Researcher: Which surface of the target does the binder cover?

Modeller: It covers a helical stretch, neighbouring strands and a loop on the quinol monooxygenase YgiN from Seleniivibrio, where hydrophobic side chains lie among charged ones. Every structure and outcome here reflects a computed prediction of the interface, not a laboratory measurement.

Researcher: The target sequence is MFIIHVKATLKEGYAEKFLNGLLNVRPDVLKEDGCREYTITILGDQVFCFEIWESDAHLDAHMKQPYMVEFFEKSKDWHEKDIEIKKYEVAQ

The starting minibinder, of 88 residues, is RSVVEIHEVGLKDFREKVENVAPKDQANVIIEGFGLANEIEEAIDRLKLVGGDEDPVALEKIKKLKKIRSEAKDLIYALIKRMGEEKQ

Predicted complex (target, then binder):
Amino acid sequence: MFIIHVKATLKEGYAEKFLNGLLNVRPDVLKEDGCREYTITILGDQVFCFEIWESDAHLDAHMKQPYMVEFFEKSKDWHEKDIEIKKYEVAQ
Amino acid sequence: RSVVEIHEVGLKDFREKVENVAPKDQANVIIEGFGLANEIEEAIDRLKLVGGDEDPVALEKIKKLKKIRSEAKDLIYALIKRMGEEKQ
Repeated sequence: MFIIHVKATLKEGYAEKFLNGLLNVRPDVLKEDGCREYTITILGDQVFCFEIWESDAHLDAHMKQPYMVEFFEKSKDWHEKDIEIKKYEVAQ
Repeated sequence: RSVVEIHEVGLKDFREKVENVAPKDQANVIIEGFGLANEIEEAIDRLKLVGGDEDPVALEKIKKLKKIRSEAKDLIYALIKRMGEEKQ
């Protein structure tokens, strides 16, 4: 089990668009096997996602979902800085 | 030893990982790729802080680092696209 923390810094005018894109997929993500948390927040031009996944296999399946692949490709030019992704193992 | 050489090696190693990644490991390789891009961006920021816009050595290093970062990002999104196609 591990935590994924995403920090996205968006170009001017794109933070809410990015937030809304994640909010749009969230109901489907919460139904995915192994998803324990998928929480999205916004502060100015930054959007954060806090995720908990049961295994690497579950995270891999999540990133292969058509709605996730489509969102990553759709949003690739919206970023002011490269996406920051941190992965933390949770002690059992 | 040079910051540019460090990240040229990092890009080469990352490209090999993308080329050889098993499907079950693709998400972790994408995360590693963004980590590499973040490290390169930090290196660029440090060079801007020290050299400013007048040091031709710093400006040349920044140009090379920007190219390395761009290539890393291309590999990340190529892997994301490949993952979408493989699910089909």

Each candidate is compared with the template, the best design so far. What does K to A at binder position 73 do?

Modeller: It scores below the template. K73, in the binder's third helix, forms a salt bridge with target D82. The candidate has no reliable placement, plausibly because alanine cannot pair with that charge.

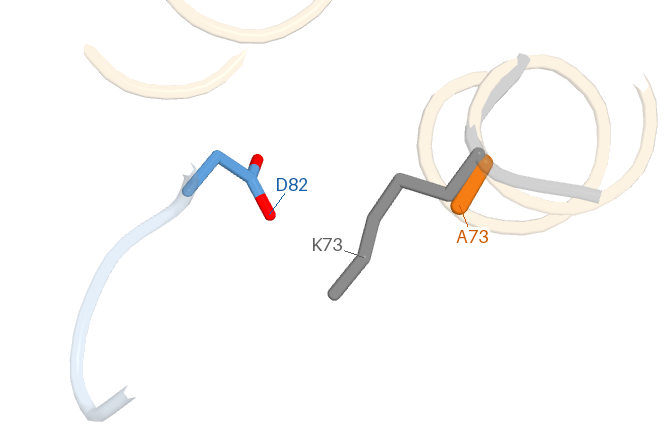
K to A at position 73, overlaid on the template's pose, with the old side chain gray, the new one orange and target D82 blue. Only one of the repeated predictions is pictured each time, with dashes for its possible hydrogen bonds; the text goes by what most predictions agree on, which may be fewer bonds.

Researcher: And A to L at position 27 with I to F at position 80?

Modeller: The pair scores below the template. A27, in the second helix, sits against target L59, D60 and M63, while I80, in the third, meets target V69 and F72. The new binding mode is uncertain, and either enlargement could be responsible.

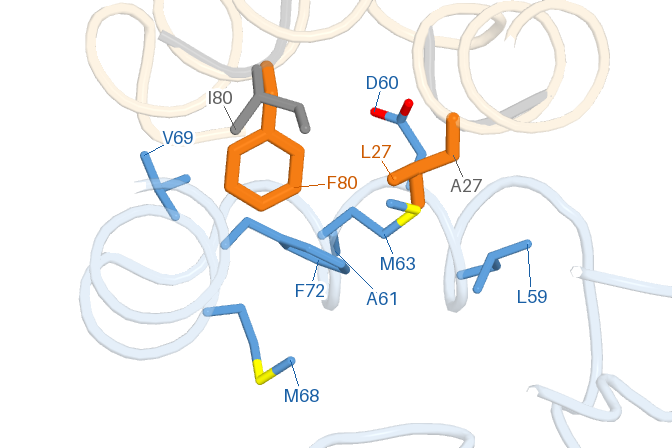
A to L at position 27 and I to F at position 80, overlaid on the template's pose near target L59, D60, M63, V69 and F72.

Researcher: What about N to K at position 28?

Modeller: That scores below the template. Binder N28 hydrogen-bonds to target K87. Lysine would bring like charges together, which may explain why the complex becomes uncertain.

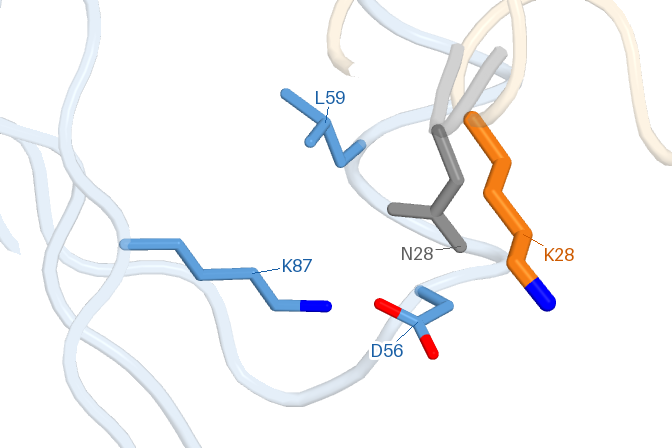
N to K at position 28, with target D56, L59 and K87.

Researcher: N to W at position 38, plus I to L at position 80?

Modeller: Together they score below the template, with no dependable arrangement. Binder N38 hydrogen-bonds to the backbone of target I83 and touches E84. Tryptophan removes that amide, while leucine reshapes the contact with target V69 and F72, and their effects cannot be separated.

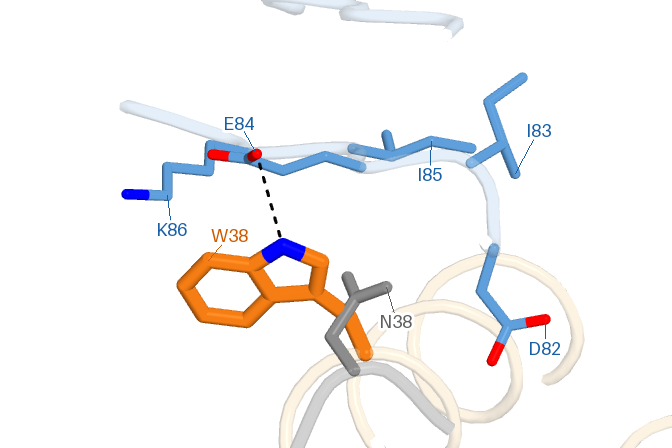
N to W at position 38, with target D82, I83, E84 and I85.

Researcher: How does I to K at position 31 fare?

Modeller: It comes in below the template. Binder I31 rests on I85 in a target strand. The candidate cannot be placed reliably, perhaps because a charge is costly against that hydrophobic surface.

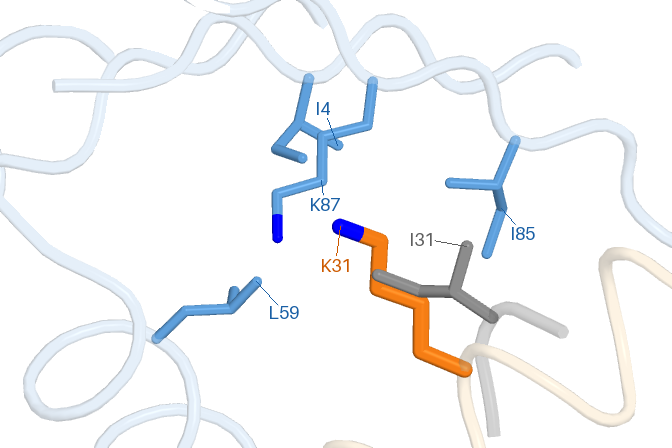
I to K at position 31, with target I4, L59, I85 and K87.

Researcher: And A to V at position 27?

Modeller: Valine scores below the template and leaves the docking unclear. Binder A27 nestles against target L59, D60 and M63, close enough for its backbone to hydrogen-bond to D60. There is probably little room for a branched side chain.

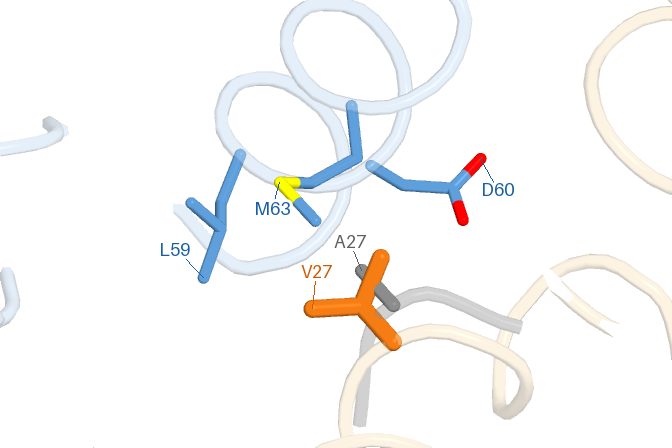
A to V at position 27, with target L59, D60 and M63.

Researcher: What happens with Q to Y at position 88?

Modeller: The candidate scores below the template. Q88, at the binder's end, only grazes target P66, and the tyrosine version has no trustworthy placement. So faint a contact does not explain the result.

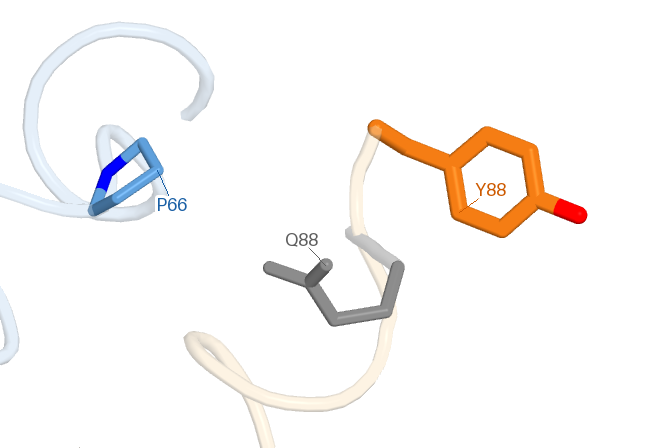
Q to Y at position 88, overlaid on the template's pose near target P66.

Researcher: I to Q at position 31?

Modeller: It scores below the template, with an uncertain complex. Since neutral glutamine and charged lysine both lose out, target I85 appears to favor a hydrophobic partner.

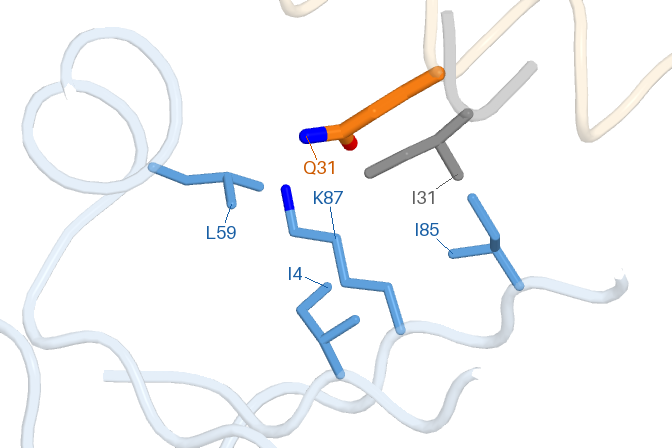
I to Q at position 31, with target I4, L59, I85 and K87.

Researcher: What about I to V at position 30?

Modeller: This scores far above the template and becomes the new one. Both side chains lie against target M63 from the binder's second helix. Valine is one carbon smaller and may let the helix seat more comfortably, though the unchanged contact does not itself explain the gain.

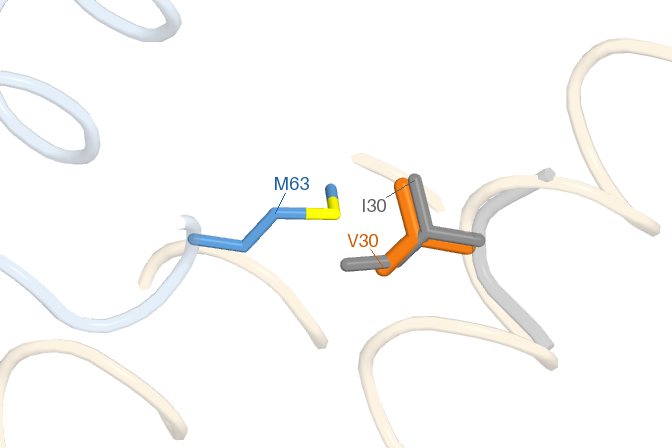
I to V at position 30, with target M63.

Researcher: And E to S at position 41?

Modeller: It scores about level with the template, which stays. Binder E41 touches target K81 and D82 and hydrogen-bonds to the D82 backbone, but also puts negative charges close together. Serine only brushes D82, so reduced repulsion may offset the lost contacts.

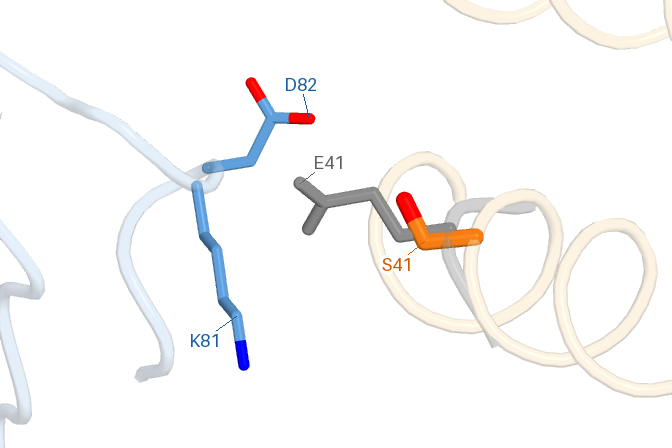
E to S at position 41, with target K81 and D82.

Researcher: How does K to R at position 73 fare?

Modeller: Arginine scores above the template and is carried forward. The salt bridge to target D82 persists, although binder E41 loses its hydrogen bond and packing there. Arginine's broad guanidinium group may pair better with the carboxylate, and the alanine result also suggests that this charge matters.

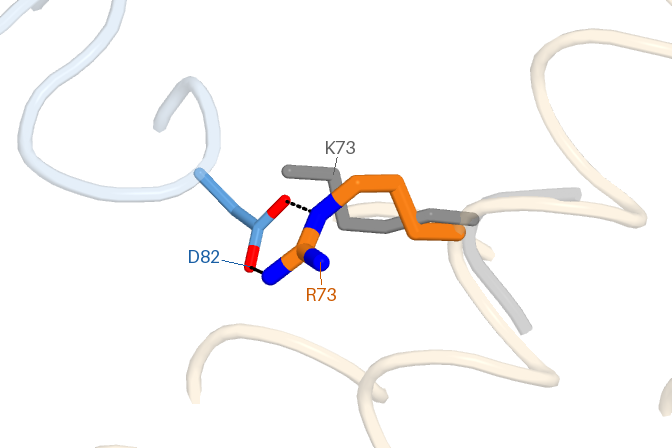
K to R at position 73, with target D82.

Researcher: R to Y at position 69?

Modeller: That falls far below the template, without a reliable placement. R69, in the binder's third helix, bridges to target D82 in the starting design but hardly reaches it now. Its positive charge may still help, but the direct contact is too slight to explain the drop.

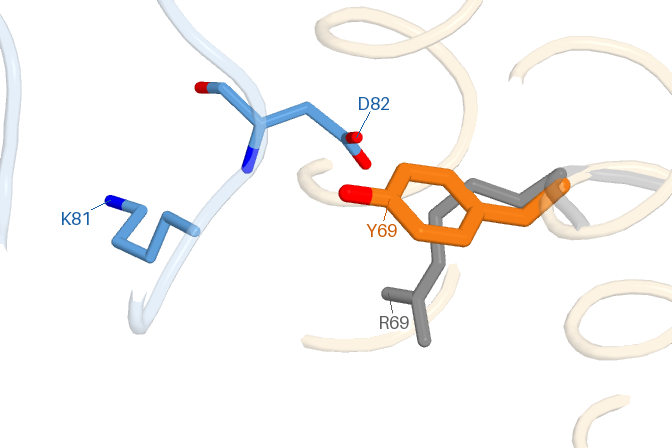
R to Y at position 69, overlaid on the template's pose near target K81 and D82.

Researcher: What does F to M at position 34 do?

Modeller: It scores far below the template. Either residue meets target I83 and I85, and binder R69 even regains its salt bridge to target D82. A rigid aromatic ring probably covers those isoleucines better than a flexible chain.

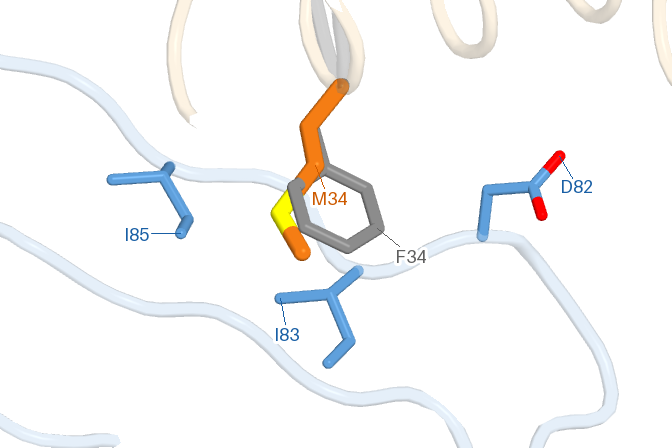
F to M at position 34, with target D82, I83 and I85.

Researcher: And V to I at position 30 with Y to L at position 77?

Modeller: The combination lands far below the template, its docking uncertain. It undoes the favorable mutation beside target M63 and removes a third-helix ring lying against target F72 and K76. The reversion probably contributes, leaving leucine's own effect unknown.

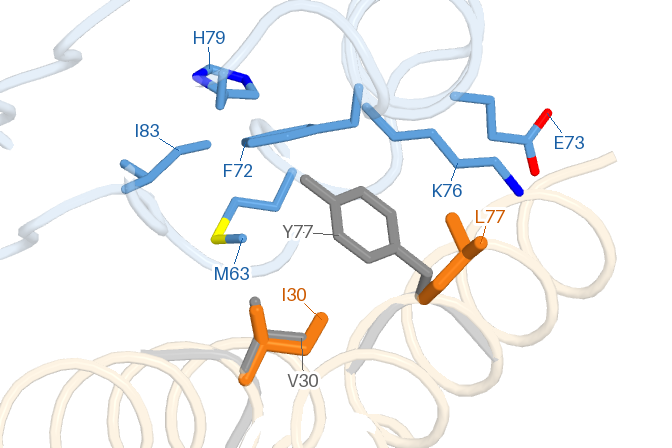
V to I at position 30 and Y to L at position 77, overlaid on the template's pose near target M63, F72 and K76.

Researcher: M to L at position 83?

Modeller: Leucine scores far below the template. It touches target M63 and K64, just as binder M83 does, so the contacts offer no clear reason. Methionine's longer, unbranched chain may follow that surface more closely.

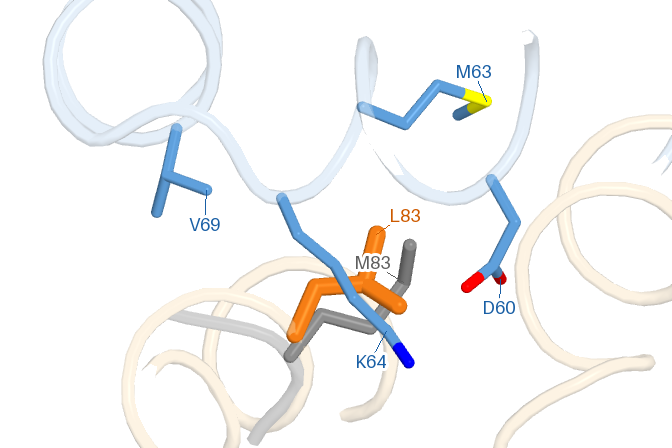
M to L at position 83, with target D60, M63, K64 and V69.

Researcher: What about K to P at position 24 with E to S at position 41?

Modeller: This candidate scores above the template, and both mutations are kept. In a binder loop, K24 only skims target D60 and K64, whereas proline rests on target D56 and A57. Serine gives up the contact with target K81 and just reaches D82.

Elsewhere, binder Q26 gains a backbone hydrogen bond to target D60, while binder P23 loses one to target K64. Binder N38 shifts its packing from target E84 to D82, and binder D25 approaches the like-charged target D56. Serine alone makes little difference on an earlier template, so proline may drive the gain by stiffening the loop, but no candidate isolates it.

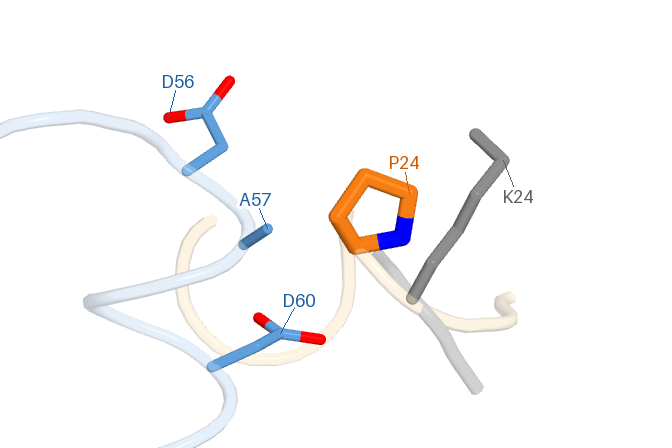
K to P at position 24, with target D56, A57 and D60.

Researcher: And A to E at position 37?

Modeller: It scores far below the template. Binder A37 lies directly against target D82. Glutamate adds bulk and negative charge beside that carboxylate, a likely reason the prediction settles on no clear complex.

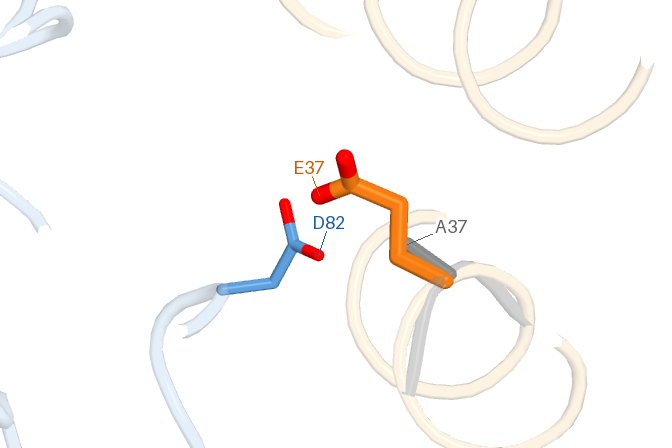
A to E at position 37, overlaid on the template's pose near target D82.

Researcher: Q to M at position 26, together with A to V at position 37?

Modeller: They score far below the template. Methionine keeps the backbone hydrogen bond to target D60 but loses glutamine's bond to target K64. Valine still touches target D82, while binder N38 stops packing there and binder I80 leaves target V69. The missing bond, crowding by valine or both could be responsible.

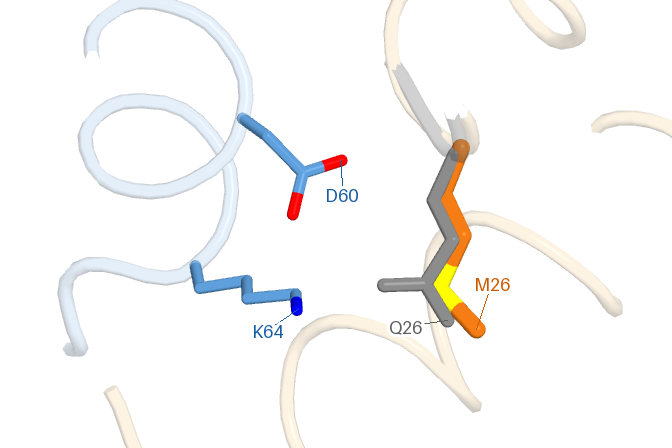
Q to M at position 26, with target D60 and K64.

Researcher: How about V to L at position 30 with F to V at position 34?

Modeller: That pair comes in far below the template. Leucine has only a glancing contact with target M63, while the smaller V34 still meets target I83 and I85. Binder N38 and I80 again lose their packing against target D82 and V69, respectively. Either mutation might unsettle the helices' fit.

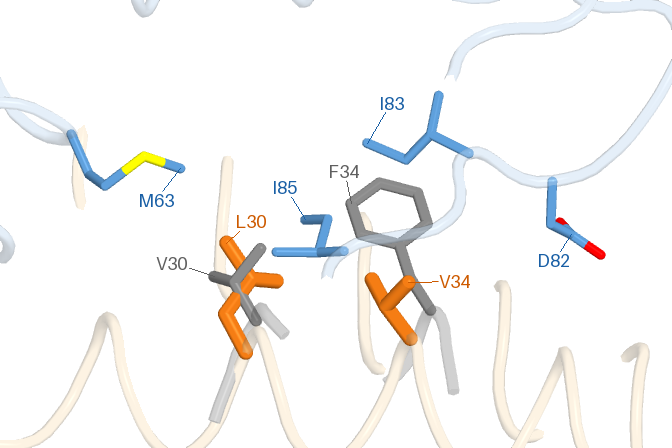
V to L at position 30 and F to V at position 34, with target M63, D82, I83 and I85.

Researcher: Which design is best overall?

Modeller: It carries K to P at position 24, I to V at position 30, E to S at position 41 and K to R at position 73. It scores far above the start, with a confidently predicted interface. Its sequence is RSVVEIHEVGLKDFREKVENVAPPDQANVVIEGFGLANEISEAIDRLKLVGGDEDPVALEKIKKLKKIRSEARDLIYALIKRMGEEKQ

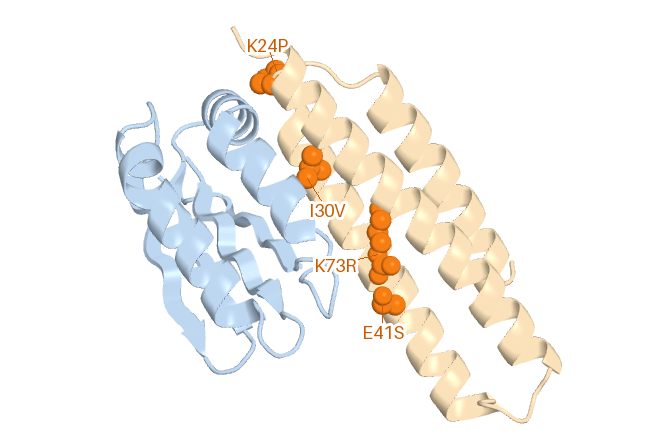
The final complex, with the target pale blue, the binder pale orange and side chains that differ from the start as orange spheres.

Researcher: What does this target want from a binder?

Modeller: The predictions favor closely fitted hydrophobic side chains: a small A27 and V30 against target M63, I31 against target I85, and an aromatic F34 across target I83 and I85. From the binder's third helix, M83 covers target M63 and K64, while Y77 and I80 meet target F72, although neither of those two is varied alone.

Around that core, they favor arginine at position 73 facing target D82, with R69 and a small, uncharged A37 nearby. The binder's amides Q26, N28 and N38 supply hydrogen bonds, and proline appears to suit position 24. They argue against extra bulk at positions 27 and 30, polar residues at 31, lysine at 28 and an acid at 37. Even conservative hydrophobic swaps at 34 and 83 can keep the same partners yet give a much poorer predicted interface.